# A nanobody against the helical surface of DsrE

The surface in question is mostly helical, with a neighbouring loop, and it mixes charged and polar side chains with a few hydrophobic ones. It belongs to the sulfur reduction protein DsrE from Bacteroidota, and the binder covering it is a nanobody. Every structure and outcome here is a computed prediction, and none comes from an experiment.

The target, possibly one domain of the full protein: MKKIFLTGAFLLGILLQSSAQQRPYNIVFDLTTSDTATHQRVIRWINGILTSHPDAKIEVVFYGKALDMIVKDKSIVANEVIKLATDKKVTFAACEHAMQVFNISKGQLLNGVTTVPDALYELVIKQAEGYGYIKVTN

The starting nanobody: QVQLVESGGGLVQPGGSLRLSCVDSRSISNPNFANWYRQAPGKERELVAALVDGVRTSYADSVKGRFTISRDNAKNTVYLQMRDLKPEDTAVYYCNLERYNSWDDPPWGQGTQVTVSS

The two are predicted to dock like this:
Amino acid sequence: MKKIFLTGAFLLGILLQSSAQQRPYNIVFDLTTSDTATHQRVIRWINGILTSHPDAKIEVVFYGKALDMIVKDKSIVANEVIKLATDKKVTFAACEHAMQVFNISKGQLLNGVTTVPDALYELVIKQAEGYGYIKVTN
Amino acid sequence: QVQLVESGGGLVQPGGSLRLSCVDSRSISNPNFANWYRQAPGKERELVAALVDGVRTSYADSVKGRFTISRDNAKNTVYLQMRDLKPEDTAVYYCNLERYNSWDDPPWGQGTQVTVSS
């Protein structure tokens, strides 16, 4: 009886390892620029990634002038951000420290955008959770 | 390879009007993003107007109420109607068009020069 039980547990462990070979496509974007062509490019990248990897976990972290992408009446991609956020496909996270520097209140953020206390810490934590890091440049 | 052709620029007096045109030979029907940018000498290129999904417009603060972006899908042409032009509108104007999930940045055309001077 004990040998049969140990053999059963060993086979279950092998099956779990075999089925878990796919690498998760989880990304955290580091976004600081106010460049609107770049804001549109990030949206296009997200759509492309989700088309090929619909289970991808995507977060965009905003600090510096990138806050323009997620502020009401400033964003040129407002509807795209709102849809991706409210459909729970992307986490859009605004740095509260940066919001204070730029005099942006939580009420000015697009619907579905969340806040984090500190963008740099959020970026570190997501990498520790196994997210790939991408610095977005112009 | 030239894929975007801007036209309609020229010399105009302050307070004047121009209509810019942008034709994209790639035959992108119903682009999700249509944009006009401008670049003055020694300055970075800036967004002037955007038309998203054919319905939502966005404008730089400096041109709100004076410029109108529009699109004719049958002609695959995007327009920028400029009214009440000012010397600070002097720049080379560029367009681009892209689909919702296009990976690469669109290549820039040669642009069209707008000069506002008396």
């Amino acid at each position: 009886m004990k040998k049969i039980f140990l053999t059963g547990a060993f086979l279950l462990g092998i099956l779990l390892q075999s089925s878990a070979q796919q690498r998760p496509y989880n990304i955290v974007f580091d976004l600081t620029t106010s460049d609107t062509a770049t804001h549109q490019r990030v949206i296009r990248w997200i759509n492309g990634i989700l088309t090929s990897h619909p289970d991808a976990k995507i977060e965009v972290v905003f600090y510096g002038k990138a806050l323009d992408m997620i502020v009401k009446d400033k964003s040129i991609v407002a509807n795209e951000v709102i849809k991706l956020a409210t459909d729970k496909k992307v986490t859009f996270a605004a740095c509260e420290h940066a919001m204070q520097v730029f005099n942006i209140s939580k009420g000015q953020l697009l619907n579905g955008v969340t806040t984090v206390p500190d963008a740099l810490y959020e970026l570190v934590i997501k990498q520790a959770e196994g997210y790939g890091y991408i610095k977005v440049t112009n | 390879q030239v894929q975007l052709v801007e036209s309609g620029g020229g010399l105009v007096q302050p307070g004047g009007s121009l209509r810019l045109s942008c034709v994209d030979s790639r035959s992108i029907s119903n682009p999700n993003f249509a944009n006009w940018y401008r670049q003055a000498p020694g300055k970075e290129r800036e967004l002037v107007a955007a038309l998203v999904d054919g319905v939502r417009t966005s404008y730089a603060d400096s041109v709100k109420g004076r410029f109108t972006i529009s699109r004719d899908n049958a002609k695959n042409t995007v327009y920028l109607q400029m009214r009440d032009l000012k010397p600070e509108d002097t720049a080379v104007y560029y367009c681009n068009l892209e689909r919702y999930n296009s990976w690469d940045d669109p290549p820039w055309g040669q642009g069209t020069q707008v000069t506002v001077s008396s």

Numbering is sequential along each chain, without an antibody scheme. At the outset, the binder's CDR1 meets target Q40 and R44, CDR2 lies against target I76, N79 and E80, and CDR3 runs along the target helix from R41 to I49. Each variant is built from the best design so far, the incumbent, and compared with it.

## CDR3 along the R44 helix

We begin with Y100E and S102G. Binder Y100 rests against target N47 and E80, and its backbone hydrogen-bonds to N47. Binder S102 makes a backbone hydrogen bond to target R44.

The variant ranks better and becomes the incumbent. Both backbone bonds survive, although the tyrosine's packing is gone. Binder F33 trades target R44 for V77 and E80, and binder D53 no longer sits close to the like-charged E80. That relief may help, but neither swap can be credited alone.

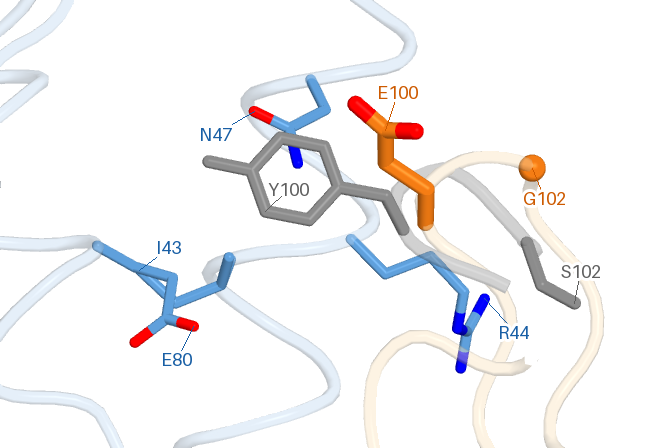
Y100E and S102G near target I43, R44, N47 and E80, with old side chains gray, new ones orange and target residues blue. In every panel, a dashed line is a polar contact in that particular model; the text follows the consensus of the predictions, so the two can differ.

Next come F33V, E98Y, W103D and P106Q. Binder F33 lies against target Q40, V77 and E80, while E98 touches Q40 and forms a salt bridge with R44. Binder W103 covers target W45 and I49, with backbone bonds to R44 and W45, and P106 only grazes R44.

This is expected to be a far weaker binder, and no reliable pose emerges. Removing two aromatic contacts at once is a plausible cause, though the four swaps cannot be separated.

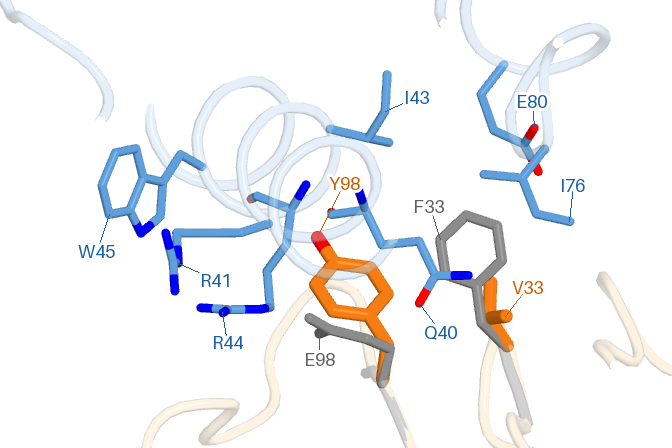
E98Y and F33V, laid onto the earlier pose, near target Q40, R44 and E80.

## The I76 loop and the R44 helix

Now take S58R alone. This CDR2 serine makes only glancing contact with target I76.

The predicted effect is positive, and the swap is kept. The arginine lies against I76 and hydrogen-bonds to the backbone of target S75, while binder R56 gives up its bond to the I76 backbone. The longer side chain probably helps by reaching a loop that serine hardly touches in this pose.

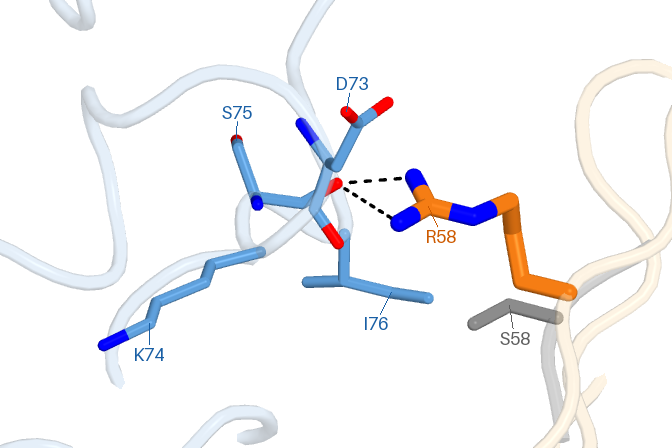
S58R beside target S75 and I76.

Back in CDR3, we try E98Y with E100S. Binder E98 has its salt bridge to target R44 and its contact with Q40, and E100 has a backbone bond to N47.

The pair ranks far worse. Y98 rests on R44 without the charge pairing, and S100 scarcely reaches the target. Binder N101 also loses target N47, and binder R58 loses its bond to S75, so the loosening seems to spread beyond the swapped sites.

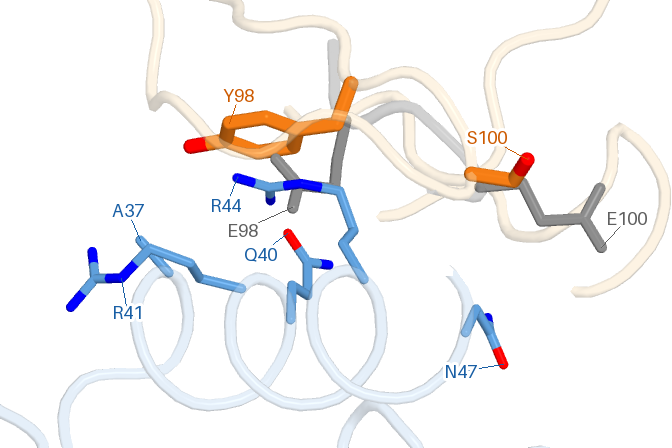
E98Y and E100S near target Q40, R44 and N47.

The following variant combines those same swaps, E98Y and E100S, with V52S and R58S. In the incumbent, binder V52 just brushes target I76 and E80, and R58 holds S75 and I76.

This combination is predicted to bind better, and all four swaps carry forward. The pose shifts. S52 hydrogen-bonds to target Q40 and to the backbone of I76, and S58 now bonds to target T36. Y98 lies on R44, and S100 keeps the backbone bond to N47. In the framework, binder Y37 loses its bonds to target T36 and A37, and binder L47 moves from I76 to A37.

Only the two CDR2 serines distinguish this variant from the previous one, so together they account for the reversal. They probably allow a different seating, in which the same CDR3 swaps are tolerated.

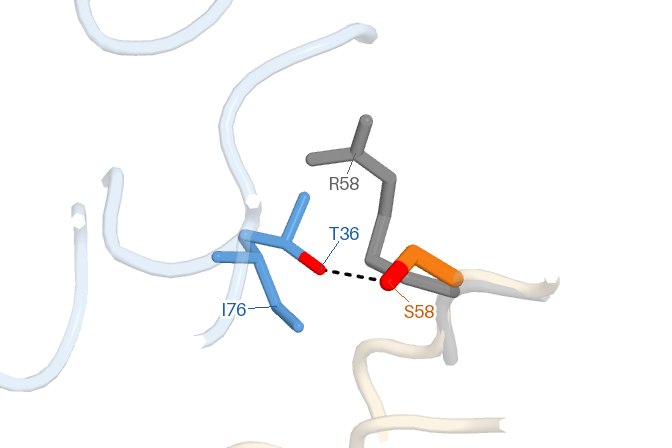
R58S near target T36 and I76, with the old binder laid onto the new pose.

## Around E80 and N47

Consider F33A, D53K, G102D and W103D. Binder F33 now touches target Q40, I43, R44, V77 and E80, and D53 is again near the like-charged E80. Binder G102 skims target R44, and W103 lies on W45 and G48.

Predicted binding is much weaker, with no dependable pose. A lysine could in principle complement E80, but any such benefit is hidden in a variant that also strips away the rings of F33 and W103.

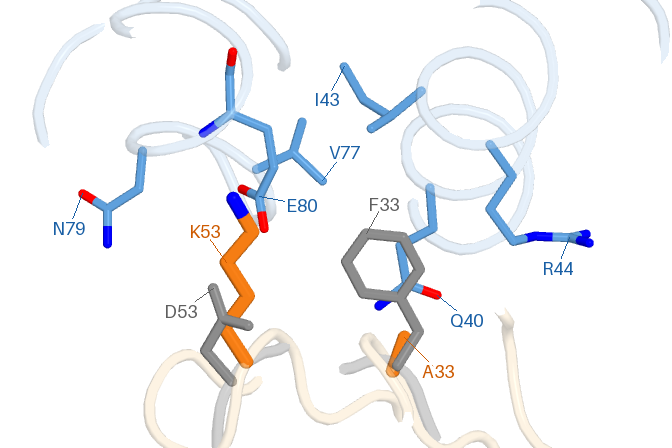
F33A and D53K, laid onto the earlier pose, near target Q40, R44 and E80.

Another set is D53N, S100Y and G102S. Binder D53 faces the negative charge of target E80, S100 bonds to N47 through its backbone, and G102 has little contact with R44.

These swaps are predicted to strengthen binding, giving a new incumbent. N53 hydrogen-bonds to E80, so a likely repulsion becomes an attraction with little change in size. The restored Y100 packs against N47, and the backbones of binder S102 and W103 bond to target R44 and W45, respectively. Binder F33 loses I43, V77 and E80. The amide and the firmer CDR3 contacts could both contribute.

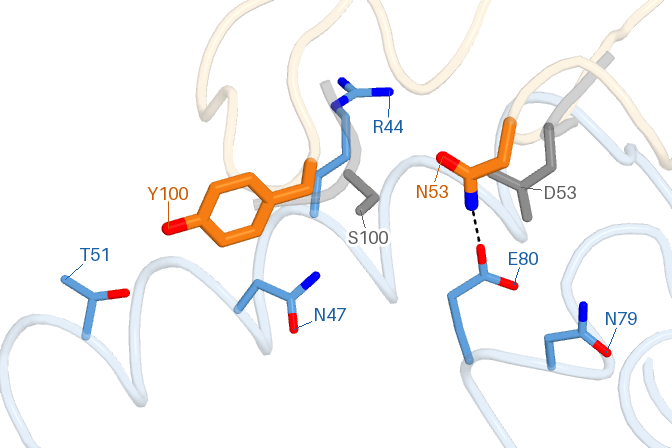
S100Y and D53N near target R44, N47 and E80.

We turn to A50L, Y100W and N101E. Binder A50 lightly touches target T36, Q40 and I76. Binder Y100 and N101 both lean on target N47, with Y100 also supplying its backbone bond.

The result ranks far worse and cannot be placed on the target with confidence. Added bulk at 50 or 100 might crowd the interface, or the acid at 101 might fit poorly, but there are no contacts to tell us.

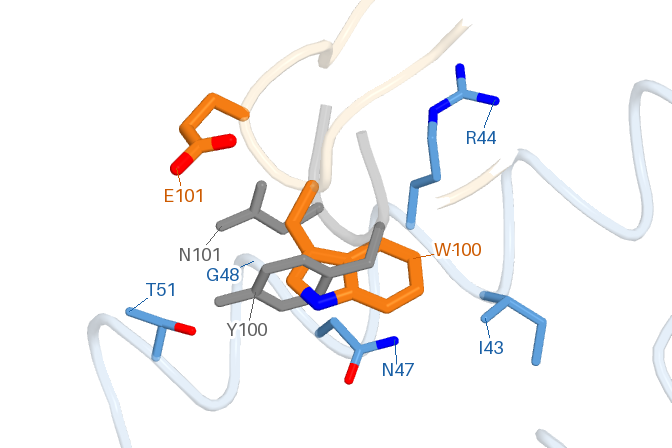
Y100W and N101E near target R44, N47 and G48.

Then come S58W, Y100E and N101P. Binder S58 touches and hydrogen-bonds to target T36, while Y100 and N101 hold N47 as before.

The predicted effect is strongly negative. W58 rests on I76 instead of T36, E100 touches N47 without the backbone bond, and P101 has no lasting contact. Binder L51 also loses its backbone bond to target Q40. Y100E was part of an improvement earlier, so its effect may depend on the pose and the accompanying swaps.

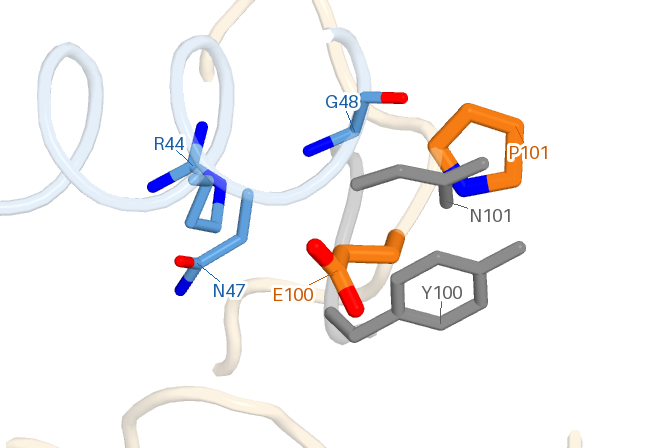
Y100E and N101P near target R44, N47 and G48, with the old binder laid onto the new pose.

## Between Q40 and I76

S52T adds just a methyl group. Binder S52 sits against target I76 and hydrogen-bonds both to its backbone and to Q40.

The variant is expected to be a much weaker binder. Threonine has a hydroxyl too, yet it makes neither bond and hardly meets I76 or E80. Binder L51 loses its bond to Q40, and binder L47 returns to I76. The original valine was similarly detached, which suggests that a side chain branched next to the backbone cannot settle where serine does.

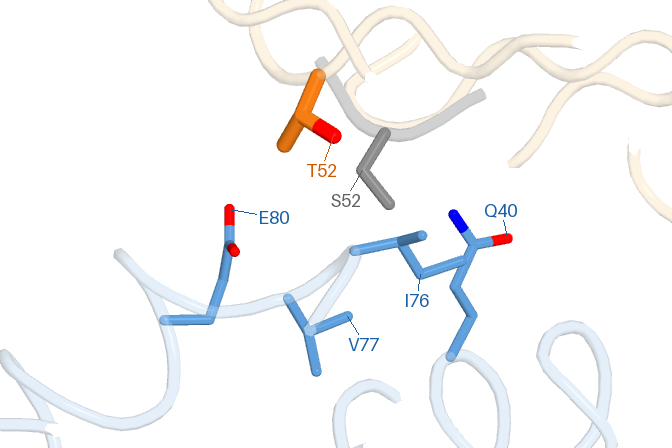
S52T near target Q40, I76, V77 and E80.

Next we combine S52D, N101Y and D104R. Binder S52 links target Q40 and I76, N101 touches N47, and D104 only brushes R44.

This ranks far below the incumbent and yields no trustworthy pose. Aspartate cannot donate a hydrogen bond as serine does, and it brings negative charge near target E80. Arginine at 104 could likewise repel target R44. Either might matter, as might the ring at 101.

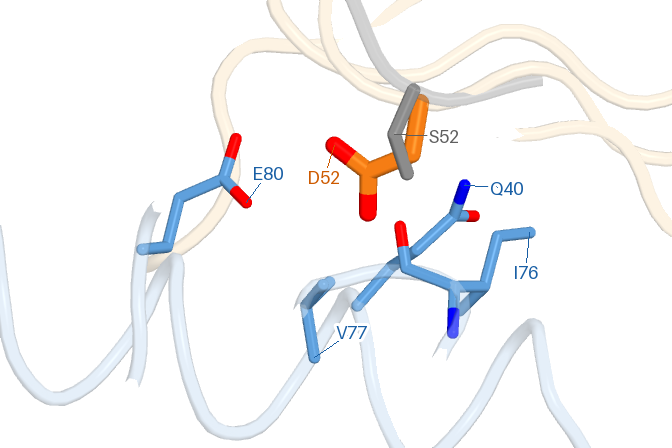
S52D, laid onto the earlier pose, near target Q40, I76 and E80.

## The CDR contacts from N79 to N47

Here the swaps are R56W, Y100Q and N101T. Binder R56 lies along target I76 and A78 and hydrogen-bonds to N79, while Y100 and N101 flank N47.

They are predicted to weaken binding greatly. W56 retains only packing against N79, and Q100 makes little contact, although T101 touches N47 and G48. Binder S52 gains a bond to target E80, and binder D105 a salt bridge to R41. But binder L51 and S52 both lose their bonds to Q40, and S58 loses its bond to T36, so CDR2 appears to be unseated.

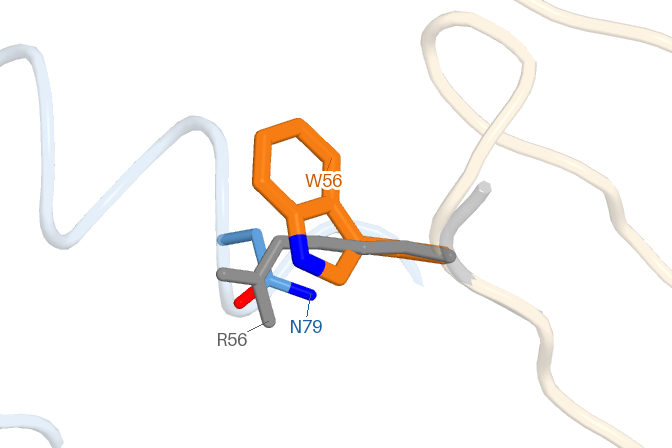
R56W beside target N79, with the old binder laid onto the new pose.

Now we try F33N, A34H, T57K and Y98F. Binder F33 rests on target Q40 and R44, and Y98 on R44. Binder A34 is only marginally in touch with Q40, as is T57 with I76.

The variant is predicted to bind far worse, and its placement is uncertain. As in the other variants that replace F33, losing that ring is a suspect, but it never changes alone.

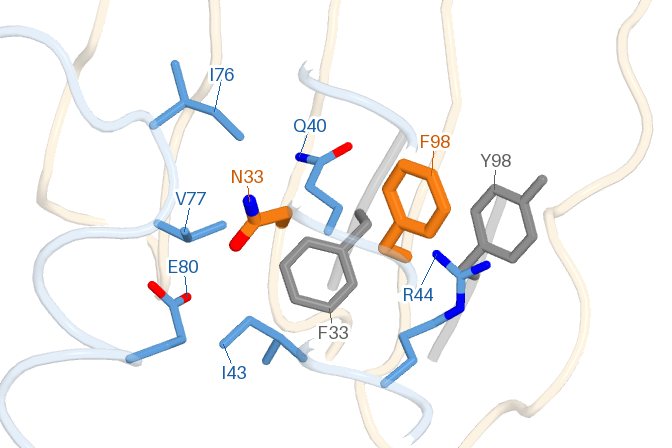
F33N and Y98F, laid onto the earlier pose, near target Q40, R44 and I76.

N101S changes a single residue, the binder asparagine that packs against target N47.

It ranks far worse. The shorter serine makes no persistent contact, and binder F33 picking up target I43, V77 and E80 does not compensate. Asparagine's reach and amide shape probably suit N47, though one lost contact does not fully explain so large a drop.

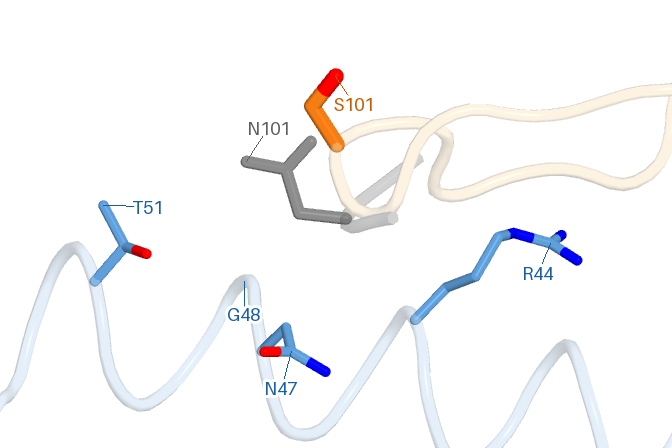
N101S near target R44, N47, G48 and T51.

Further along CDR3 we have Y98A, S102D, D105E and P106L. Binder Y98, S102 and D105 all meet target R44, through packing, a backbone bond and a salt bridge, respectively. Binder P106 has no regular partner.

The predicted effect is negative, though less severe than the other losses. A98 still touches R44, D102 keeps the backbone bond, and L106 stays clear of the target. E105 pairs with R41 instead. A looser hold on R44 is a plausible reason.

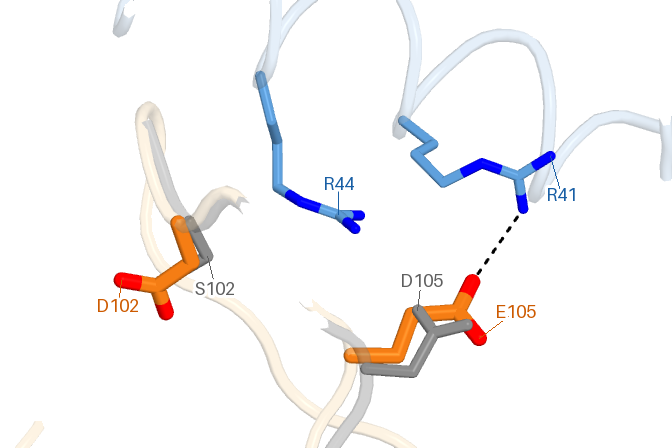
D105E and S102D near target R41 and R44.

## The whole interface

The best design is the incumbent established by D53N, S100Y and G102S: QVQLVESGGGLVQPGGSLRLSCVDSRSISNPNFANWYRQAPGKERELVAALSNGVRTSYADSVKGRFTISRDNAKNTVYLQMRDLKPEDTAVYYCNLYRYNSWDDPPWGQGTQVTVSS

It ranks far better than the start, and its predicted interface is confident. Positions 58, 100 and 102 have all returned to their original residues, leaving just V52S, D53N and E98Y.

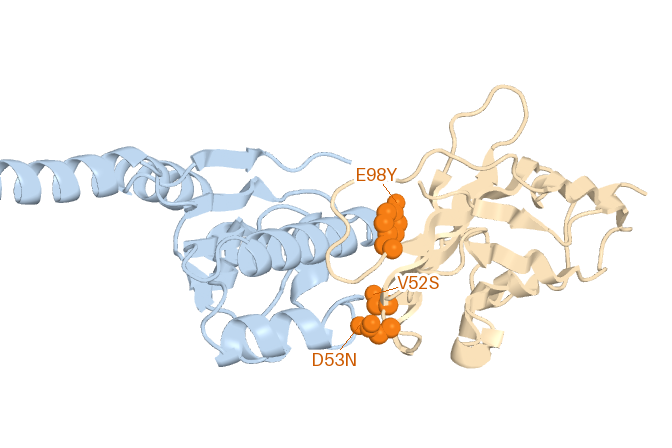
The whole final complex, with the target pale blue, the binder pale orange and side chains that differ from the start as orange spheres.

What does this target want from a binder? Around target Q40, I76 and E80, the predictions favor compact polar side chains in CDR2. The clearest case is serine at binder 52, where even threonine costs a great deal. The best design adds a neutral amide at 53 for E80, arginine at 56 for N79 and serine at 58 for T36, while binder N35 and the L51 backbone also bond to Q40.

Along the helix, the predictions favor asparagine at binder 101 against target N47. With less certainty, they favor aromatics at 33 and 98 and aspartate at 105 around R44, tyrosine at 100 on N47, and tryptophan at 103 over W45 and I49. CDR3 backbone bonds to R44, W45 and N47 complete the interface.

The predictions argue against branching at 52 and shortening 101. On evidence from combined swaps only, they also argue against acids near E80 at 52 or 53, and against removing the rings at 33 and 103. Throughout, a swap is best judged alongside its neighbours and in the pose it will occupy.